Engineer: How can a small protein grip a surface where aromatic rings sit among charged side chains? The target is an AraC family transcriptional regulator from Enterobacterales, possibly just one domain.

Target: MDAFAYTLAILYYENFKNAYRSEQGYIKKDVLIKDILFYLNNNYREKITLEQLSKKFRASVSYICHEFTKEYRISPINYVIQRRMTEAKWSLTNTELSQAEISWRVGYENVDHFAKLFLRHVGCSPSDYRRQFKNCFAEQEILSEFPQPVSLVG

Starting 87-residue minibinder: MSKEEIKRLLEIAYDIVTEVEEDEEQKERYPDAAPYLRRAVRAAAKNAGSPRFSSEFINNVFFAYDLYQSGNPRLLIHTLKMLIDSL

Predicted starting complex, target first:
């Protein structure tokens, strides 16, 4: 047996074991990914980069993206976008806030960028969404037509 | 609607979606979760601004329905679990 290959296997096993067995600084795969989700849930309105996540959670960008997507079937960045779009949809239908104010509140400084992302992820413009679904969440008979993505981007 | 009633709606949806995710033969049952999620959304909307439910809880109920519609059962399961455990 190649002594180099044996050494690599031991190092891989010890790193995996330490992540799983640590009592104080323990970072399990499922604990790490849940902690990342919790962080995104509480911070999606702020600027988030994969580099910030890598530094904060002490794991490579590749590892974070792979494991988060494997667990939740969405990338960390696309999760942030989806959270922002959910809040934007709520604000468009239940407040009188301007499109620019909504954009700023959900984490976009550029309202034109926000509008493009909203169109891509929701399937219609923010203005069309507001006009079509104003007060939808409060009105009973409209819930069966609760806003849905118009199309999946090919 | 009481917190206990909303919790039951979310639990029923949770059970349906977990069965669908765990058993390919149950896949056609996925739409059965929709009525319970819609009722939870309505209850959340009626309580917007109420001190009984945080704005975060209400937003997360809407997010669960968004996840249902986008077809992400894994994230939906996690989101429903978090909502249920918060009640």
């Amino acid at each position: 047996m190649d002594a180099f290959a044996y050494t690599l296997a031991i190092l891989y096993y010890e790193n995996f074991k330490n992540a799983y067995r640590s009592e104080q600084g323990y970072i399990k795969k499922d604990v790490l990914i849940k902690d990342i989700l919790f962080y995104l849930n509480n911070n999606y309105r702020e600027k988030i980069t994969l580099e910030q996540l890598s530094k904060k959670f002490r794991a490579s960008v590749s590892y974070i993206c792979h494991e988060f997507t494997k667990e939740y079937r969405i990338s960390p960045i696309n999760y942030v976008i989806q959270r922002r779009m959910t809040e934007a949809k709520w604000s468009l239908t239940n407040t009188e806030l301007s499109q620019a104010e909504i954009s700023w509140r959900v984490g976009y400084e550029n309202v034109d960028h926000f509008a493009k992302l909203f169109l891509r992820h929701v399937g219609c413009s923010p203005s069309d969404y507001r006009r079509q679904f104003k007060n939808c969440f409060a009105e009973q008979e409209i819930l069966s037509e609760f806003p849905q993505p118009v199309s999946l981007v090919g | 609607m009481s917190k206990e009633e909303i919790k039951r709606l979310l639990e029923i949806a949770y059970d349906i979606v977990t069965e669908v995710e765990e058993d390919e033969e149950q896949k056609e049952r996925y739409p059965d979760a929709a009525p319970y999620l819609r009722r939870a959304v309505r209850a959340a909307a009626k309580n917007a601004g109420s001190p009984r439910f945080s704005s975060e809880f209400i937003n997360n109920v809407f997010f669960a329905y968004d996840l249902y519609q986008s077809g992400n059962p894994r994230l939906l399961i996690h989101t429903l679990k978090m909502l249920i455990d918060s009640l």

Analyst: It has to cover nonpolar patches while finding partners for any polar groups it buries. All structures and binding outcomes here are computed, with nothing measured. Each trial mutates the working design, meaning the best binder so far.

Engineer: Which binds more tightly, the starting design or the variant with D66Q, L67N and S70Y?

Analyst: The starting design, by a wide predicted margin. On binder helix 3, Q66 keeps the hydrogen bond to target T86 but loses the salt bridge to target K89. Positions 67 and 70 only graze the target, and the binder shifts. The lost charge is a plausible cause.

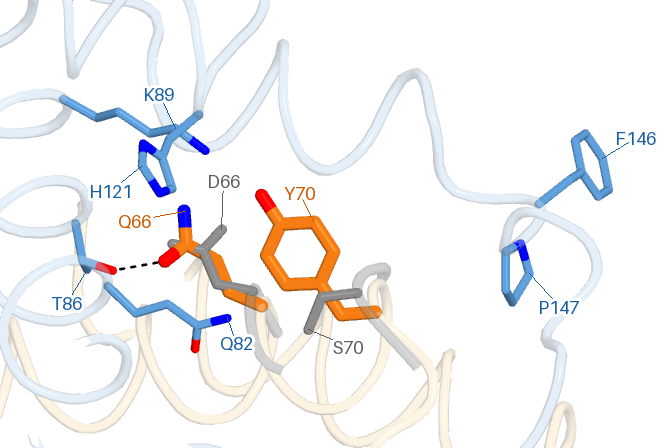
D66Q and S70Y near target Q82, T86 and K89, with old side chains gray, new ones orange and target residues blue. These views use one predicted model apiece and draw its polar contacts as dashes; the text counts only contacts that most of the models share.

Engineer: Are V41A, V61I and Q69E worth making?

Analyst: Not for binding; no change is expected. Alanine gives up valine's packing against target F137 and F146, glutamate loses a hydrogen bond to the target F146 backbone, and position 61 has no lasting contact either way. The contacts don't explain why these losses are tolerated.

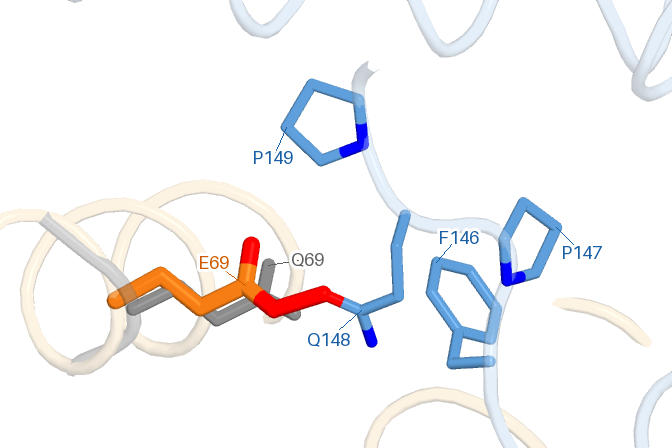
Q69E beside target F146 and Q148.

Engineer: Is R38K with N59Q an upgrade?

Analyst: No, a predicted sidegrade. Binder position 38 stays peripheral, while 59 trades a hydrogen bond to target R83 for packing against target E87 and W90, perhaps an even exchange.

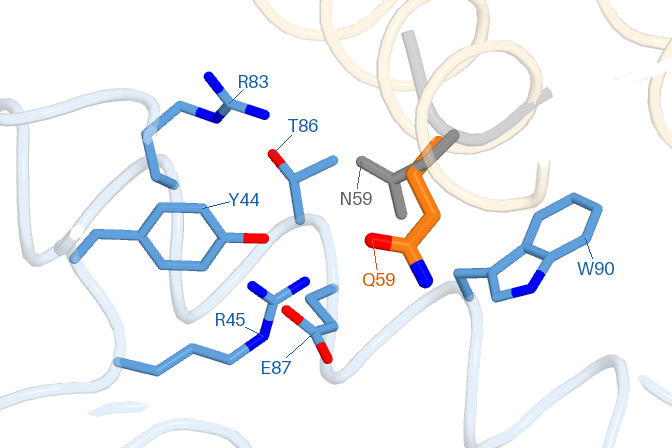
N59Q near target R83, E87 and W90.

Engineer: Are R38K, L67T and N72Q a gain or a loss?

Analyst: A predicted gain, and all three enter the working design. Binder loop residue 72 moves its hydrogen bond from the target Y72 backbone to target Q82, and K38 bonds to the target S144 backbone. T67 remains marginal, and binder M82 replaces L75 and H78 against target L37. Since R38K also appears in the preceding sidegrade, glutamine's longer reach may matter, but no mutation is isolated.

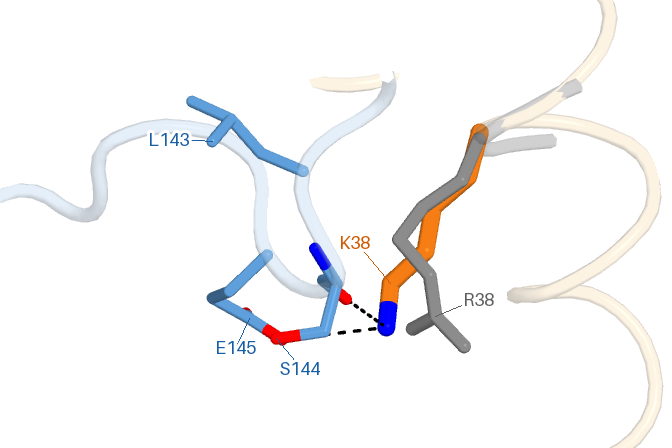
R38K beside target L143, S144 and E145.

Engineer: Describe how the variant with A34L, N59Q and M82I binds.

Analyst: More weakly than the working design, as modelled. On helix 4, methionine spans target L37, F38 and N41, whereas isoleucine here reaches only L37. Q59 repeats its trade, L34 finds no steady partner, and binder A45 and F62 leave target F137. Thinner packing may be responsible.

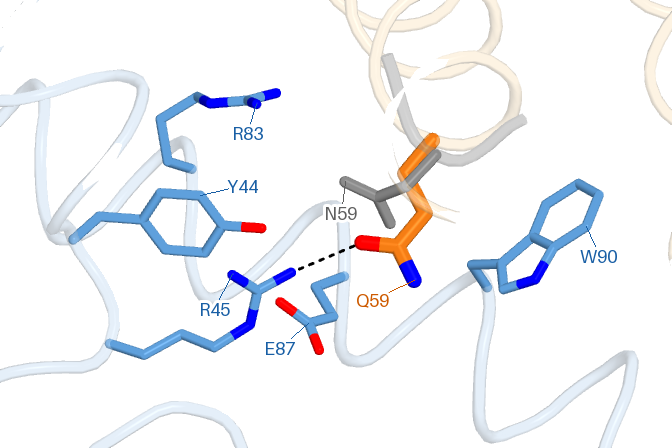
N59Q among target R83, E87 and W90.

Engineer: Compare K46Y, Y65Q and R74E together with the working design. Which binds more tightly?

Analyst: The working design is predicted to. E74 turns a like-charge encounter with target R73 into a salt bridge, but Q65 loses tyrosine's packing against target F146, and position 46 loses a faint contact. The binder shifts, and its M82 leaves target L37. Lost packing may outweigh the better charge match.

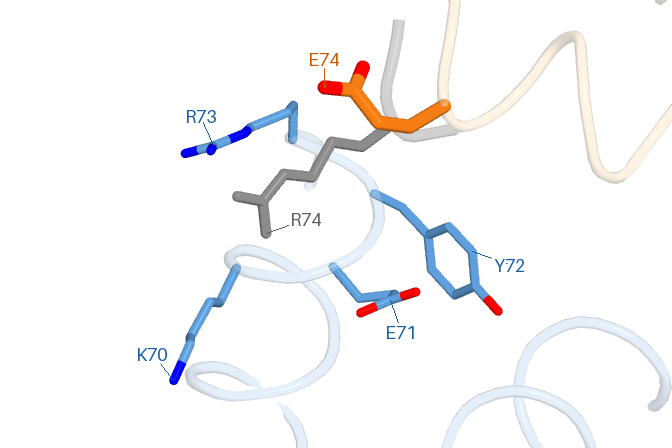
R74E near target K70 and R73.

Engineer: What about K46H, N59D and F63H? Worth it?

Analyst: Probably not; binding is predicted to fall. D59 gains a salt bridge to target R83 and a hydrogen bond to target Y44, but sits near the target's acidic E87. H63 hydrogen-bonds to target N41 and Y79 while losing packing against Q82, and H46 stays peripheral. The new bonds may not repay the cost of stripping water from polar groups.

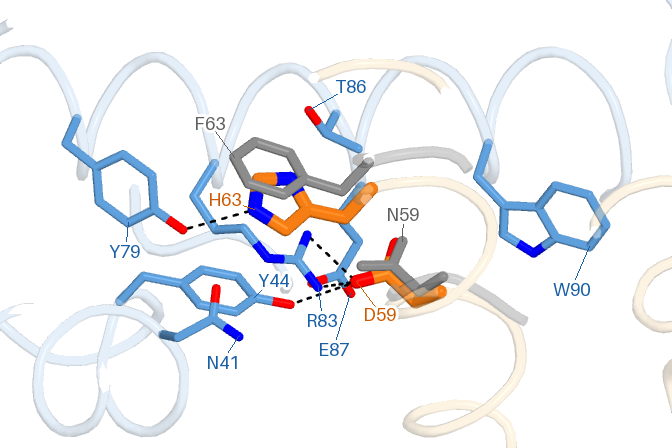
F63H and N59D among target N41, Y44, Y79, R83 and E87.

Engineer: Are R42E, E56K and Y65W an upgrade?

Analyst: No, a predicted downgrade. Reversing the charge at binder position 56 replaces a salt bridge to target R45 with a hydrogen bond to target N42. W65 loses hold of target F146, while position 42 still rests against target I142. Either loss could contribute.

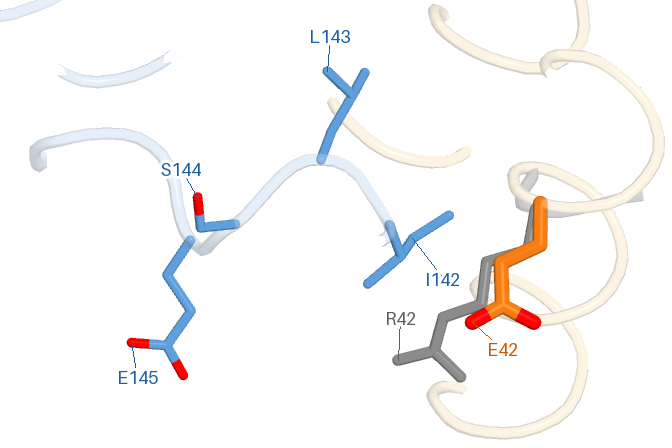
R42E beside target I142 and S144.

Engineer: Do F63V, Y65F and D66L amount to a gain or a loss?

Analyst: A large predicted loss. The variant cannot be placed reliably, so its contacts are unknown. It removes the ring lying against target Y79, Q82, R83 and T86, along with the acid paired with target K89, which plausibly undermines helix 3's grip.

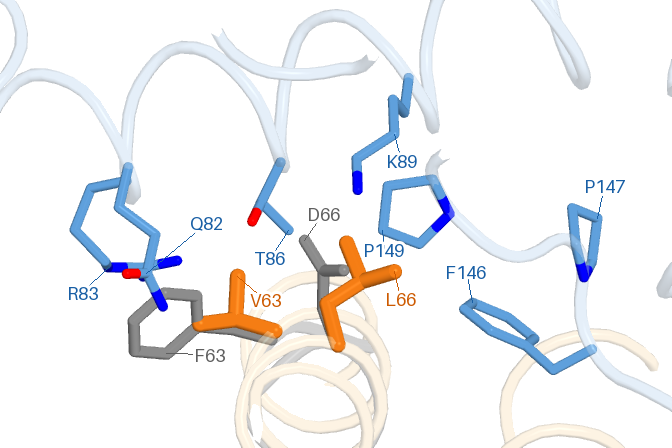
F63V and D66L, overlaid on the working design's pose, near target R83, T86 and K89.

Engineer: How does E56D with H78A bind?

Analyst: More tightly, by prediction, so both join the working design. The shorter D56 keeps the salt bridge to target R45. A78 still touches target Y72 but drops histidine's hydrogen bond to target E71. A less flexible acid or reduced crowding might help, though the contacts alone don't explain the gain.

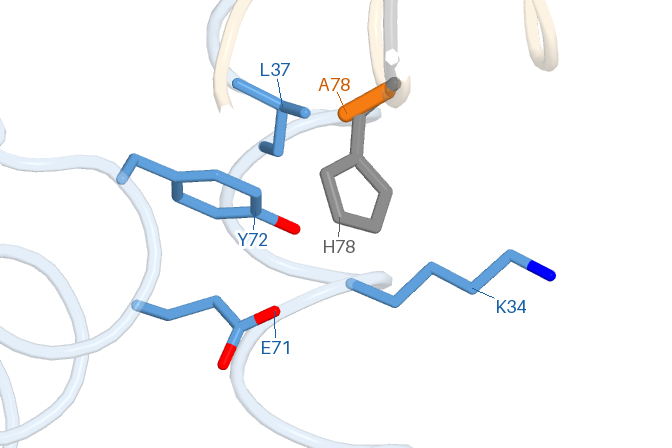
H78A near target L37, E71 and Y72.

Engineer: Which holds more tightly, Q69M with R74Q or the working design?

Analyst: Neither; their predicted binding looks equivalent. Q74 removes a positive charge beside target R73 but loses a hydrogen bond to the target K70 backbone. M69 leaves target F146 and Q148, and binder Y65 also leaves that ring. Relief and losses may cancel.

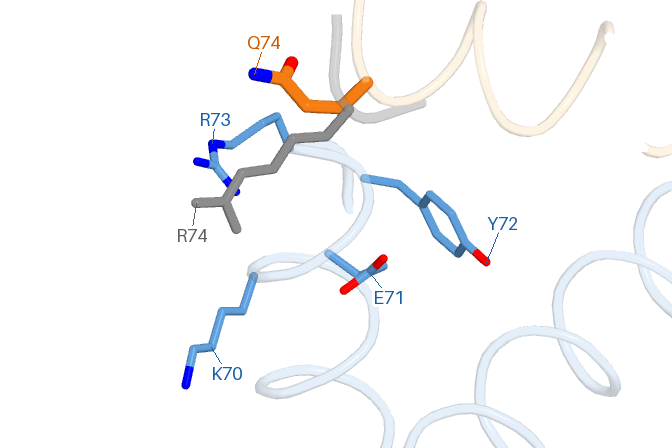
R74Q beside target K70, Y72 and R73.

Engineer: Is Q72T with L75F worthwhile?

Analyst: Probably not; binding is predicted to fall sharply. The shorter T72 loses the hydrogen bond to target Q82. On helix 4, the bulkier F75 keeps target Y79 but exchanges Y72 for I74. Binder F63 also loses contact with target Q82, suggesting the disturbance spreads.

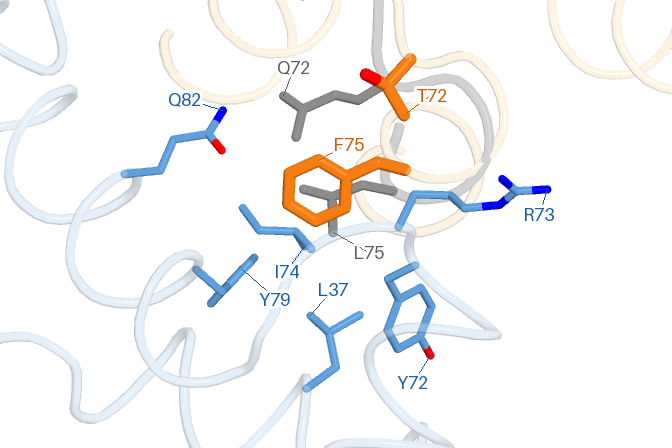
L75F and Q72T among target Y72, I74, Y79 and Q82.

Engineer: Is D56Q with M82L an upgrade?

Analyst: More of a sidegrade, as computed. Q56 holds target R45 through a hydrogen bond instead of a salt bridge, and leucine covers target L37, F38 and N41 as methionine does. Keeping the same partners seems sufficient here.

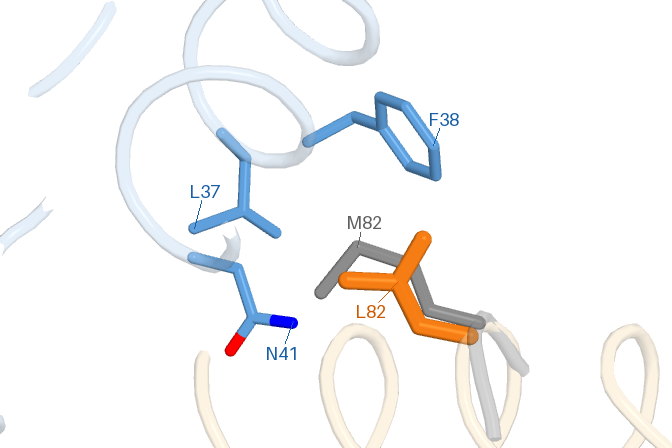
M82L against target L37, F38 and N41.

Engineer: Gain or loss for K38M with Q69R?

Analyst: Seemingly neither; the prediction is a wash. M38 swaps a salt bridge with target E145 for packing against target I142. R69 leaves target F146 and Q148, the binder shifts, and its Y65 disengages too. This edge of the interface appears adaptable.

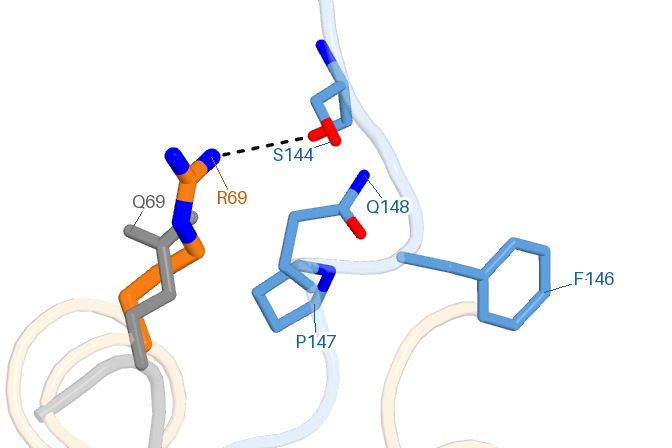
Q69R near target F146, P147 and Q148.

Engineer: Describe binding with E28D, P31A and A78Q.

Analyst: It is expected to be weaker than the working design's. Q78 adds target K34 and L37 to alanine's contact with target Y72, while binder R74 moves off target R73. Extra bulk may unsettle helix 4, although the other mutations, both away from the target, could affect helix 2.

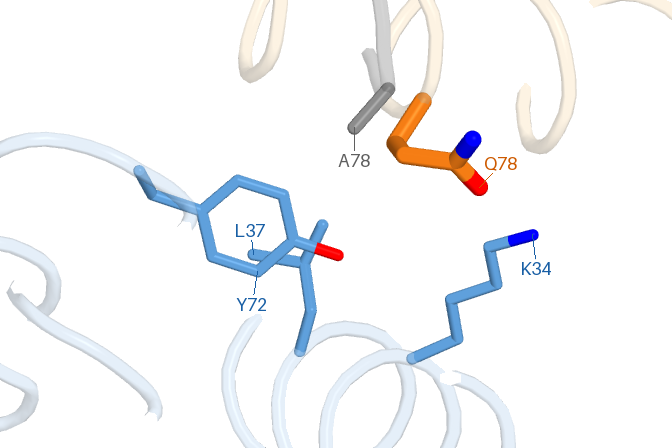
A78Q beside target K34, L37 and Y72.

Engineer: Which binds more tightly, the working design or the variant with R42N, Y65W and D66A?

Analyst: The working design, and the predicted gap is large. A66 can form neither the hydrogen bond to target T86 nor the salt bridge to target K89. N42 exchanges a bond to the target S144 backbone for packing against I142, while W65 retains target F146. Losing the aspartate is again a likely contributor.

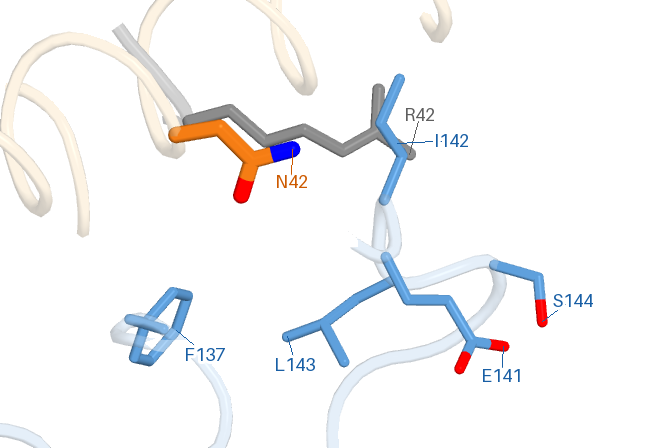
R42N near target I142 and S144.

Engineer: Are N59Q, Y65F and M82I worth making?

Analyst: Not for binding; no change is expected. Q59 keeps target E87 and adds W90, F65 retains target F146 without a hydroxyl, and I82 keeps target F38 and N41 but loses L37. These conservative mutations appear to preserve enough packing.

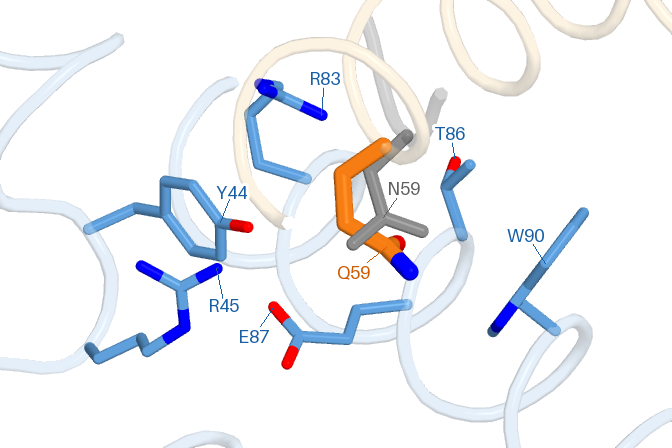
N59Q beside target E87 and W90.

Engineer: Are N59Q, P73K and A78H an upgrade?

Analyst: No, a predicted downgrade. Q59 again adds target W90, and K73 has no lasting target contact. H78 meets target L37 instead of Y72, while binder M82 loses that leucine. N59Q also occurs in neutral trials, so suspicion falls on bulk at 78 or the missing proline at the start of helix 4.

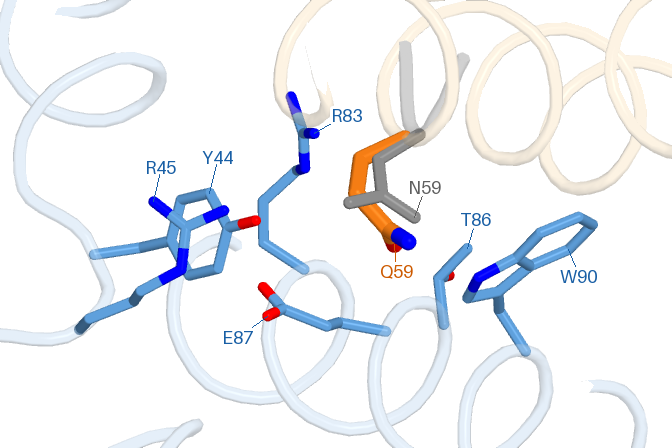
N59Q near target R83, E87 and W90.

Engineer: Which design is best overall?

Analyst: The one carrying R38K, E56D, L67T, N72Q and H78A. It is predicted to bind far better than the start, with a confidently modelled interface.

Final design: MSKEEIKRLLEIAYDIVTEVEEDEEQKERYPDAAPYLKRAVRAAAKNAGSPRFSSDFINNVFFAYDTYQSGQPRLLIATLKMLIDSL

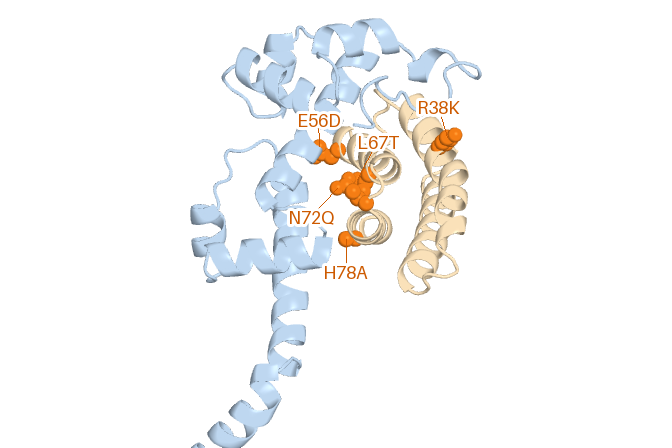
The final complex, with the target pale blue, the binder pale orange and side chains that differ from the start as orange spheres.

Engineer: What does this target want from a binder?

Analyst: Mutations come in groups, so individual roles are inferred. On binder helix 3, the predictions favor aromatic F62 against target W90, F137 and F146, aromatic F63 against target Y79 and R83, and acidic D66 for target T86 and K89. Around that core, they favor an acid or glutamine at 56 for target R45, tyrosine or phenylalanine at 65, and glutamine at 72 for target Q82. On helix 4, they favor leucine at 75 and a small alanine at 78 against target Y72, with methionine or leucine at 82. Binder positions 38 and 69 look more forgiving.

The predictions disfavor combinations that replace binder F63 or D66, put lysine at 56, enlarge A78, or shorten Q72 while enlarging L75. Extra hydrogen bonds or salt bridges do not reliably make up for disturbed packing.